Biochemist: Which part of the target does this binder cover? The target is a uracil-DNA glycosylase-like domain from Bacteria, and the binder is a 90-residue minibinder.
Target sequence: MQIRGFPPIAAPDAEILILGSMPGIASLEAGQYYAHPRNAFWPIMCALFGACPDLSYPDRVRVLARRKVAVWDVLQLCQREGSLDAAIRGEVPNDFATFFAAHPNIRHIGLNGGKAAASFRKHAAQHQPASAEAVVLPSTSPAYASLNLEAKCALWRAALMA
Starting binder: QDLLEKISKYFSPREFIKLIQNVIVALEDQAEKNGNGKPKFSKEMFREVLKESGFDFSDDKLKKIYKIIKKFLKKFGFNFSDEFSDDEDQ

A model of the two together, with the target as the first chain:
């Protein structure tokens, strides 16, 4: 099955870029970033930036833009036939050279989990500006329960808002 | 506190933040491969994370740093198993 990622949430003056690898099933069905109800992303965005779950999705997006936070994924297209690396075909990364040129104020790149970090290293790191620092972050996926939400918020804040 | 002072001997605050993120994500990846079971934080796993993170410490420093990071993760509330007791070095 071919999967297409979303356009970025990004105002021209963004300073923070948060990247996943590709949208999950719940997000694709909703047409919204991190739509799974147990995903920690939006609770973390609430704690850090005020983009809280009691706001509509469009209002949360506006809050992130006002706080100079961009959200995207590494891959524009891929085929997903399973969870195995060998089953991933037709990977088309997003155009990071053009994106970084259009968003020159990015200083922090948060990589949401190990899969996003590996994807970024493979497809996008060659375009990373020297002025920006990339840091891998504990995954917001509900599958990773070794840290509670308060701990994830503390780690995300330390990486992104230093 | 005493733990943060010990950390500062080896890492700037920014270096430590990045290292601890790398350790936690590596533990998450290990847990996923084990069917979301409890990850193991071993000295060997930590050595691999340090190399991937660009740190090249002697074996003596690695042992000291591993103990510091292990204590930090426990105080931070990270749920992992440990193959070695702190008392084995006594």
């Amino acid at each position: 099955m071919q999967i297409r990622g979303f356009p970025p949430i990004a105002a021209p003056d963004a300073e923070i870029l948060i990247l996943g690898s590709m949208p999950g099933i719940a997000s694709l069905e909703a047409g919204q970033y991190y739509a799974h109800p147990r995903n920690a992303f939006w609770p973390i965005m609430c704690a850090l930036f005020g983009a809280c779950p009691d706001l509509s999705y469009p209002d949360r997006v506006r809050v992130l833009a006002r706080r100079k936070v961009a959200v995207w994924d590494v891959l524009q297209l891929c085929q997903r036939e399973g969870s195995l690396d060998a089953a991933i075909r037709g990977e088309v990364p997003n155009d990071f050279a053009t994106f970084f040129a259009a968003h020159p104020n990015i200083r922090h790149i948060g990589l949401n989990g190990g899969k996003a970090a590996a994807s970024f290293r493979k497809h996008a790191a060659q375009h990373q500006p020297a002025s920006a620092e990339a840091v891998v972050l504990p995954s917001t996926s509900p599958a990773y329960a070794s840290l509670n939400l308060e701990a994830k918020c503390a780690l995300w804040r330390a990486a992104l808002m230093a | 506190q005493d733990l943060l002072e010990k950390i500062s001997k080896y890492f700037s605050p920014r270096e430590f933040i990045k290292l601890i993120q790398n350790v936690i994500v590596a533990l998450e990846d290990q847990a996923e491969k084990n069917g979301n079971g409890k990850p193991k934080f071993s000295k060997e796993m930590f050595r691999e994370v340090l190399k991937e993170s660009g740190f090249d410490f002697s074996d003596d420093k690695l042992k000291k740093i591993y103990k510091i990071i292990k204590k930090f993760l426990k105080k931070f509330g990270f749920n992992f198993s440990d193959e070695f007791s702190d008392d084995e070095d006594q």

Structural biologist: It covers a mostly apolar surface with charged spots near its edges. Target residues V135, V136 and L137 lie in a strand, P138, S139, Y144, S146 and L147 in loops, and A151, L155, A158 and A159 in helices. E133 supplies negative charge and K115 positive charge. Most of the binder's contacts come from its helix 2, at R14, I17, K18, Q21, I24, V25, E28 and E32. F76, in helix 4, and F78, in a loop, add a second patch. The structures and the effects on binding are all computed, not measured, and may be mistaken.

Biochemist: Start with the loop. What does F to W at position 78 do to the parent?

Structural biologist: This variant is expected to be a much weaker binder, so the parent stays. F78 sits against the target's S146 and L147. The model can't place W78 with any confidence, so there are no new contacts to compare. The larger ring system may simply be too big for this spot.

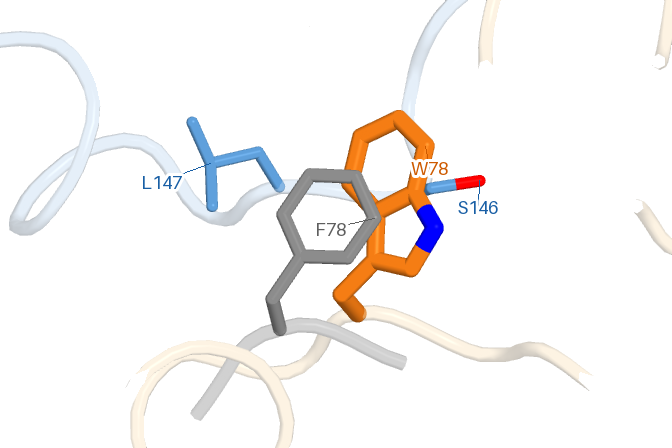
Close-up of F78W, with the old side chain gray, the new one orange and the target's S146 and L147 blue. The close-ups each come from a single predicted structure, whose polar contacts are dashed; the discussion ignores those that don't recur across predictions.

Biochemist: And I to L at position 17, in helix 2?

Structural biologist: It underperforms the parent in silico and is dropped. I17 rests on the target's A158, while L17 has no reliable modelled position. Both side chains are apolar and equal in size, so the contacts offer no clear reason for the loss.

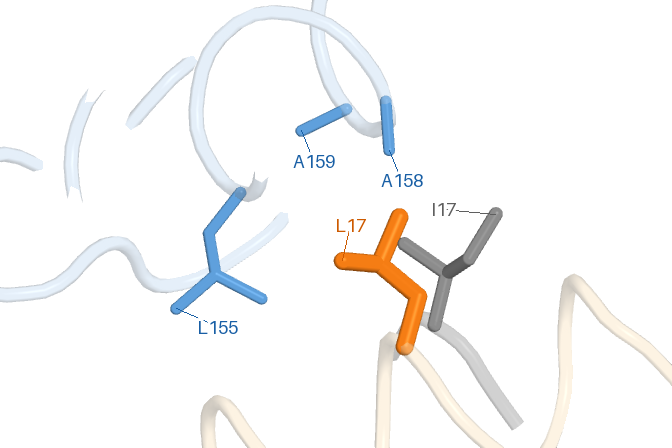
Close-up of I17L, with the target's L155, A158 and A159 drawn.

Biochemist: Further along helix 2, what if E to L at position 28 and E to R at position 32 go in together?

Structural biologist: A large predicted loss, and the parent is kept. E28 packs against P138, S139 and Y144, and its side chain hydrogen-bonds to the backbone of S139. E32 pairs with K115 and hydrogen-bonds to Y144. The variant's pose is too uncertain to show what replaces these contacts. R32 would bring positive charge towards K115, which probably hurts, but the two mutations can't be separated here.

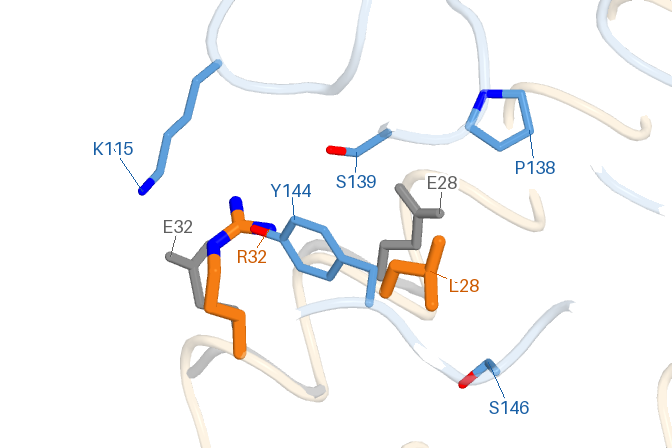
Close-up of E28L and E32R laid onto the parent's pose, with the target's K115, P138, S139, Y144 and S146 drawn.

Biochemist: Now helix 4. How does F to I at position 76 fare?

Structural biologist: It is a better predicted binder and becomes the new parent. The contacts don't explain why: F76 touches L147, A151, A154 and L155 on the target, whereas I76 keeps only L147. All we can say is that this spot doesn't seem to need an aromatic ring.

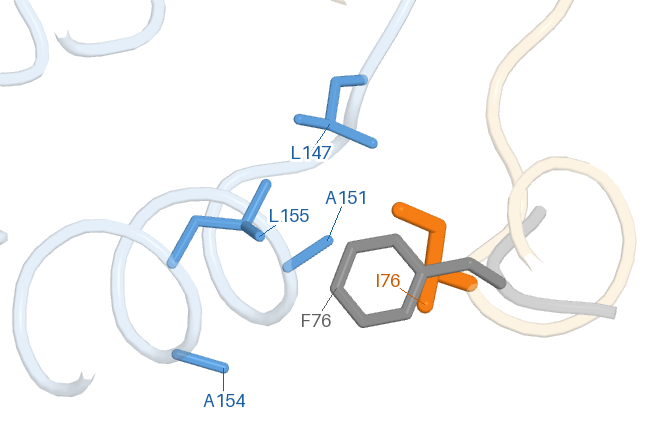
Close-up of F76I, with the target's L147, A151, A154 and L155 drawn.

Biochemist: With I76 in place, what about K to D at position 18?

Structural biologist: The modelled interaction gets much weaker, so the mutation is not kept. K18 forms a salt bridge with E133 and packs on E133 and V135. D18 has only a faint contact with V135. Nearby, R14 also loses its hydrogen bonds to the backbone of A158 and A159. The likely reason is charge, since an acid now sits near the target's own acid.

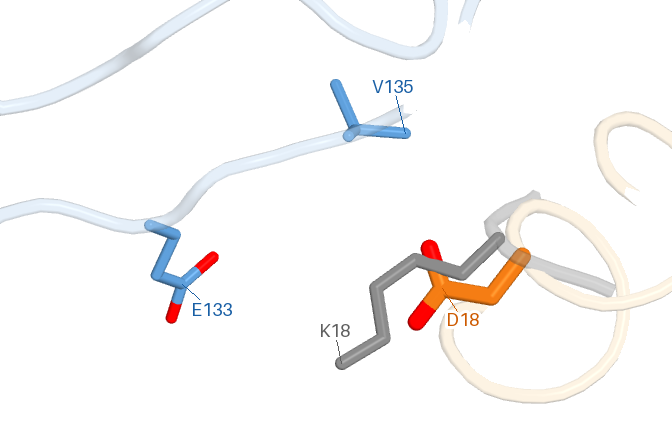
Close-up of K18D, with the target's E133 and V135 drawn.

Biochemist: Position 20 is also in helix 2. Does I to N matter there?

Structural biologist: Hardly. The variant is predicted to bind about as well as the parent, which remains in place. I20 only grazes the target's L155, and N20 makes no lasting contact. Elsewhere, R14 gains packing on A159 while E28 loses its packing on S139. A residue with so little contact probably has little to lose.

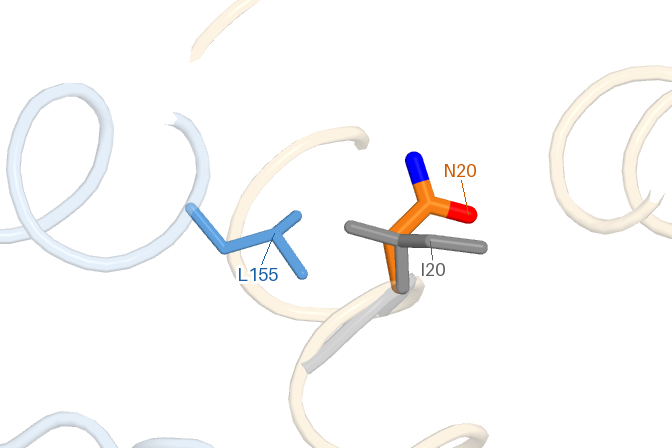
Close-up of I20N, with the target's L155 drawn.

Biochemist: Back to position 18, but keeping the charge: K to R?

Structural biologist: That is a poorer predicted binder, and the parent holds. R18 keeps the salt bridge with E133 and adds a hydrogen bond to the backbone of A134. It gives up K18's packing on E133 and V135, though, and R14 again loses its hydrogen bonds to the backbone of A158 and A159. Positive charge alone appears not to be enough here.

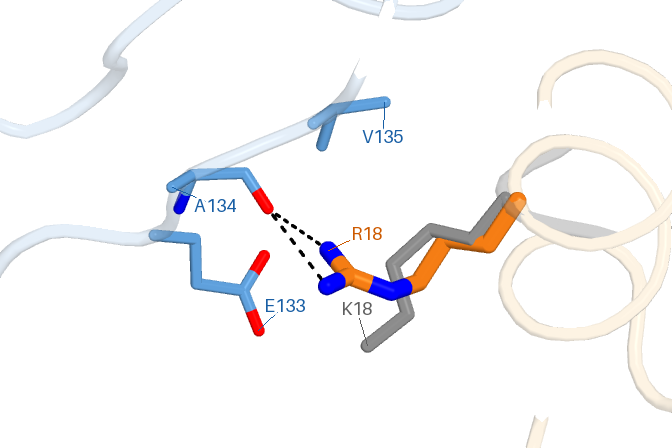
Close-up of K18R, with the target's E133, A134 and V135 drawn.

Biochemist: What about the loop after helix 2, with P to F at position 39?

Structural biologist: The variant falls well short of the parent in silico and is set aside. P39 has only marginal contact with the target's S146, and the model finds no dependable place for F39. The contacts can't account for so large a loss, though the added bulk may be a problem.

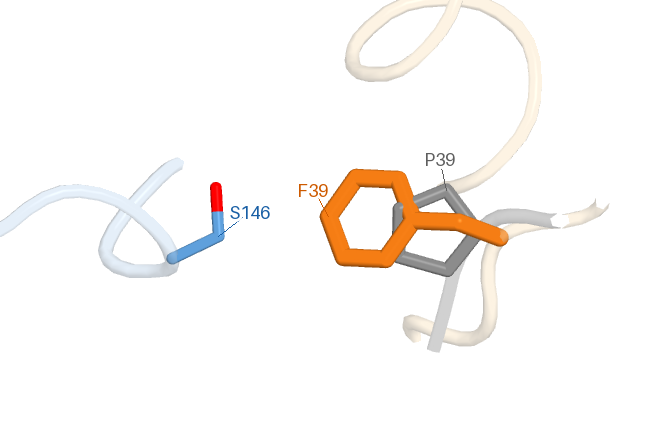
Close-up of P39F, with the target's S146 drawn.

Biochemist: Try the two acids again with different replacements: E to Y at position 28 and E to M at position 32.

Structural biologist: This pair is expected to be a much weaker binder, and the parent is unchanged. Neither new side chain has a trustworthy position. Both acids are gone, so K115 loses its charged partner and the backbone of S139 loses the hydrogen bond from E28. That probably contributes, but the pair doesn't show which change costs more.

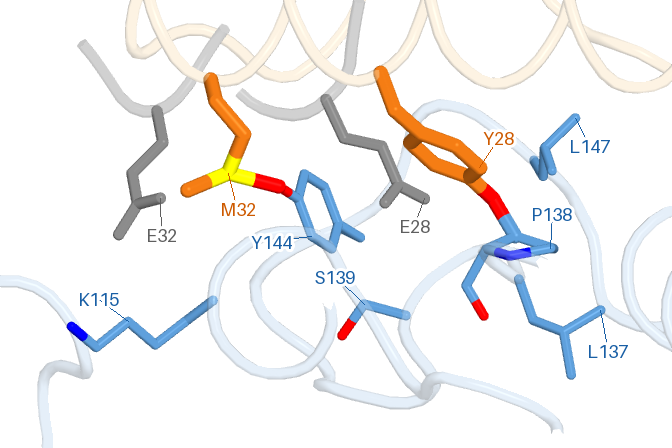
Close-up of E28Y and E32M, with the target's K115, L137, P138, S139, Y144 and L147 drawn.

Biochemist: Next, N to Q at position 36 together with F to W at position 78?

Structural biologist: Again a large predicted loss, and neither mutation is carried forward. N36, in a loop, barely reaches the target's A143, while F78 packs on S146 and L147. The model is unsure of both replacements. W78 was also a large loss alone, in the earlier parent with F76, so its size is a plausible cause. What Q36 adds is unknown.

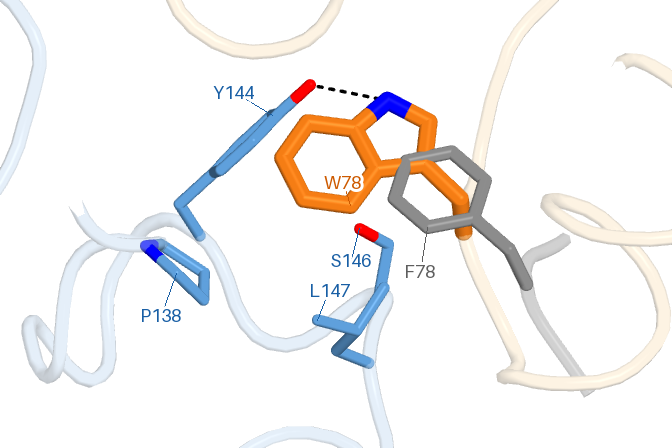
Close-up of F78W from this double variant, with the target's P138, Y144, S146 and L147 drawn.

Biochemist: At the start of helix 2, how about R to F at position 14 with I to M at position 17?

Structural biologist: This variant underperforms the parent by a wide margin in silico, so the parent stays. R14 makes a salt bridge with E133, and its side chain hydrogen-bonds to the backbone of A158 and A159. I17 packs on A158. No confident placement emerges for F14 or M17. F14 can't replace the lost charge, which may matter, but the test doesn't isolate it from M17.

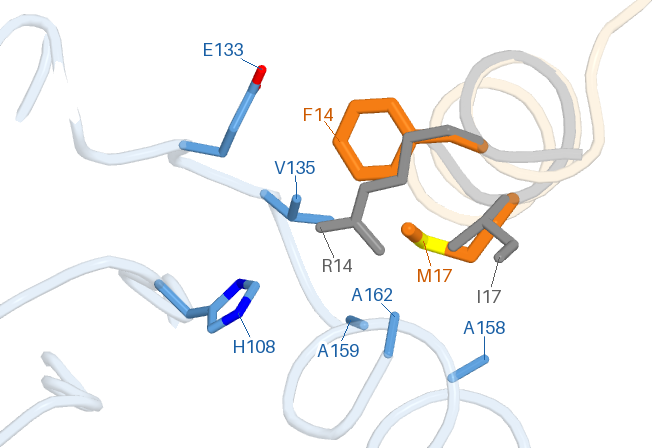
Close-up of R14F and I17M, with the target's H108, E133, V135, A158, A159 and A162 drawn.

Biochemist: Then I to M at position 17 with N to S at position 22?

Structural biologist: A predicted gain, and both mutations enter the parent. M17 reaches V135, A158 and A159, where I17 packed only on A158. N22 and S22 each make just a slight contact with V136. The longer, flexible methionine may cover more of the apolar surface, though the share of each mutation remains open.

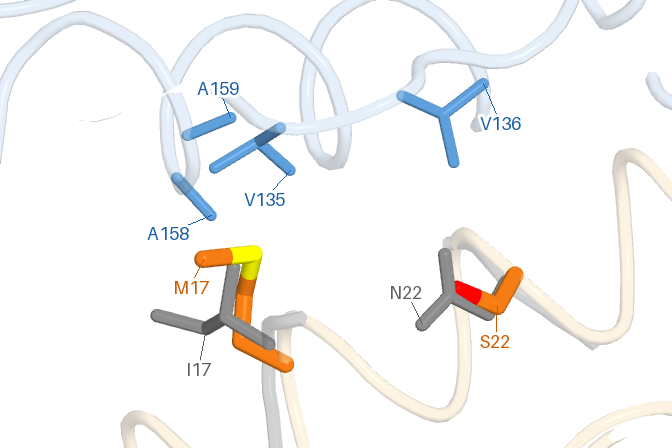
Close-up of I17M and N22S, with the target's V135, V136, A158 and A159 drawn.

Biochemist: On that parent, what does F to M at position 78 do?

Structural biologist: It outperforms the parent in silico and replaces it. M78 still packs on the target's S146 and L147, as F78 did, while the neighbouring N79 loses its backbone hydrogen bond to S146. So the contact list doesn't explain the gain. It does suggest that an apolar side chain can serve here without a ring.

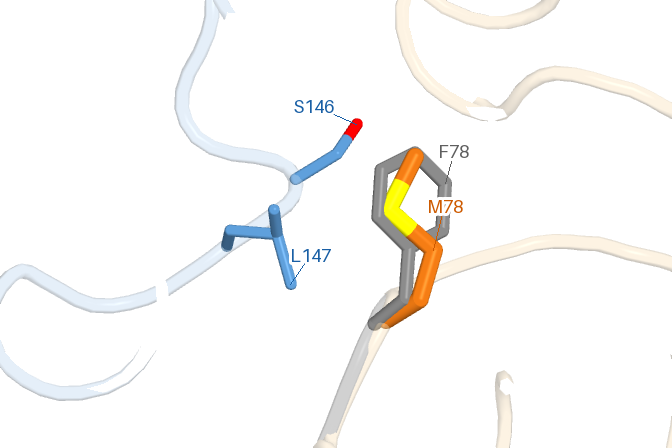
Close-up of F78M, with the target's S146 and L147 drawn.

Biochemist: And M to D at position 17?

Structural biologist: The variant is expected to bind much more weakly, and M17 is retained. M17 packs on V135, A158 and A159, whereas D17 keeps only A158. A charged side chain is probably a poor match for these apolar neighbours.

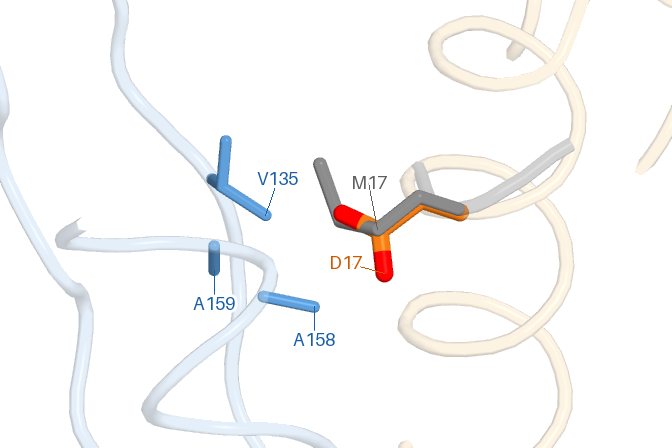
Close-up of M17D, with the target's V135, A158 and A159 drawn.

Biochemist: What if K to R at position 18 is combined with V to L at position 25?

Structural biologist: The modelled interaction gets far weaker, so the parent doesn't change. K18 packs on E133 and V135 and pairs with E133, while V25 packs on V136 and L137. Neither R18 nor L25 is placed with confidence. R18 was already a loss alone, in an earlier parent. The extra size of L25 may add to the trouble, but it isn't tested separately.

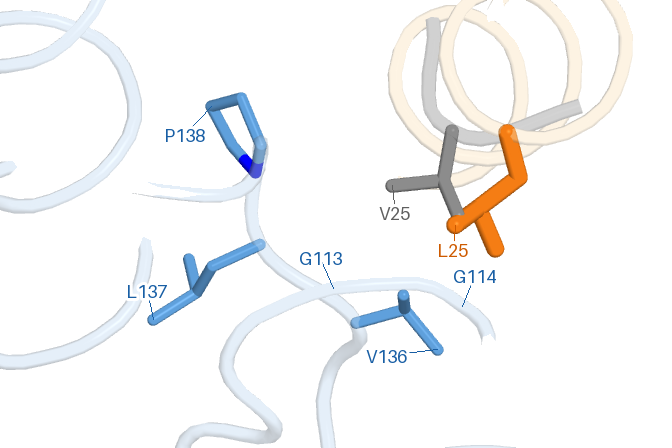
Close-up of V25L, with the target's G113, G114, V136, L137 and P138 drawn.

Biochemist: Consider both ends of helix 2 at once: R to K at position 14 and E to I at position 32.

Structural biologist: This is a much poorer predicted binder, and neither mutation is kept. K14 holds the salt bridge with E133 but loses the hydrogen bonds to the backbone of A158 and A159. I32 packs on A143 and Y144 but gives up the salt bridge with K115 and the hydrogen bond to Y144. K18 and E28 also lose some packing. Lost polar contacts at both ends are the likely reason, in unknown proportions.

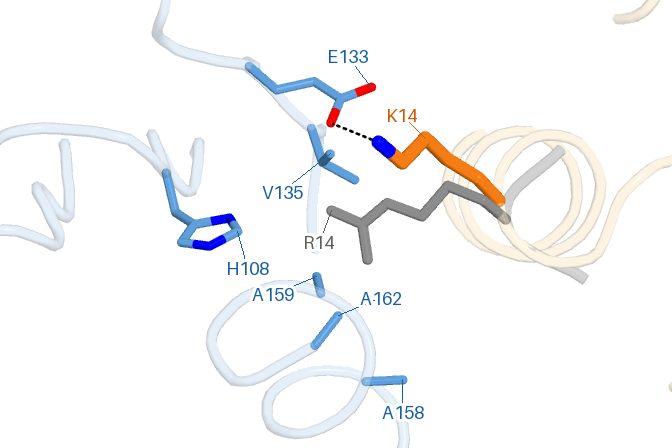
Close-up of R14K, with the target's H108, E133, V135, A158, A159 and A162 drawn.

Biochemist: And M to L at position 17 with Q to L at position 21?

Structural biologist: Together they are a better predicted binder and are taken into the parent. L17 packs on A158 and A159 but no longer on V135. L21 covers V136, P138 and L155, whereas Q21 packed on V135 and L155 and hydrogen-bonded to the backbone of L155. R14 gains packing on A159, while K18 and I24 each lose a contact. An apolar side chain at 21 probably suits this surface, but the pair doesn't settle which mutation helps.

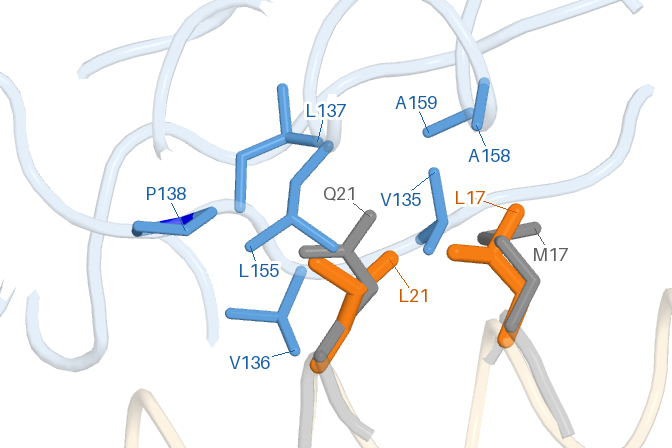
Close-up of M17L and Q21L, with the target's V135, V136, L137, P138, L155, A158 and A159 drawn.

Biochemist: So which design comes out on top?

Structural biologist: The current parent, which carries I17L, Q21L, N22S, F76I and F78M relative to the start. It is expected to be a much stronger binder than the starting design, and its interface is modelled with confidence.
Final binder: QDLLEKISKYFSPREFLKLILSVIVALEDQAEKNGNGKPKFSKEMFREVLKESGFDFSDDKLKKIYKIIKKFLKKIGMNFSDEFSDDEDQ

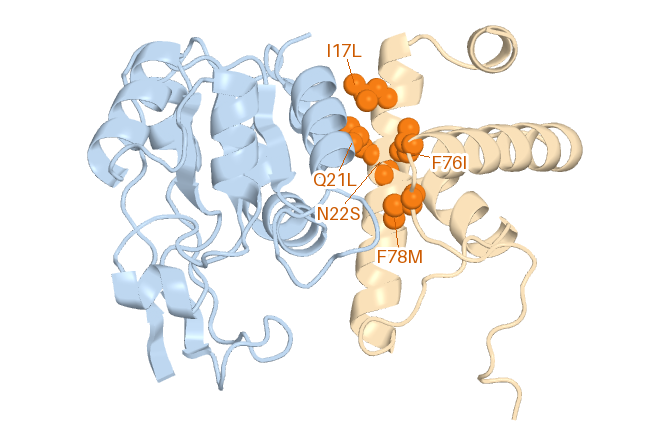
The whole final complex, with the target pale blue, the binder pale orange and the side chains that differ from the start shown as orange spheres.

Biochemist: What, then, does this target want from a binder?

Structural biologist: The predictions favor an apolar stretch on helix 2 with charged residues around it. At position 14, they favor arginine, which pairs with E133 and reaches the backbone of A158 and A159; the replacements were tested only alongside other mutations. At 18, lysine is preferred: aspartate is much worse, and even arginine is a loss.

Position 17 wants an apolar side chain, not aspartate. The best choice seems to depend on its surroundings, since leucine loses alone in the start yet belongs to a winning pair later. Leucine at 21 looks favorable in that same pair. V25 covers V136 and L137, and its one replacement, leucine, came with R18, so the case for valine is tentative.

E28 and E32 are best left as acids, facing S139, Y144 and K115. Every variant that replaces E32 does much worse, though always with a second mutation. In the other patch, isoleucine at 76 and methionine at 78 are preferred to phenylalanine, and tryptophan at 78 is best avoided. Away from the main contacts, position 20 tolerates change, but bulk at 39 carries a large predicted cost.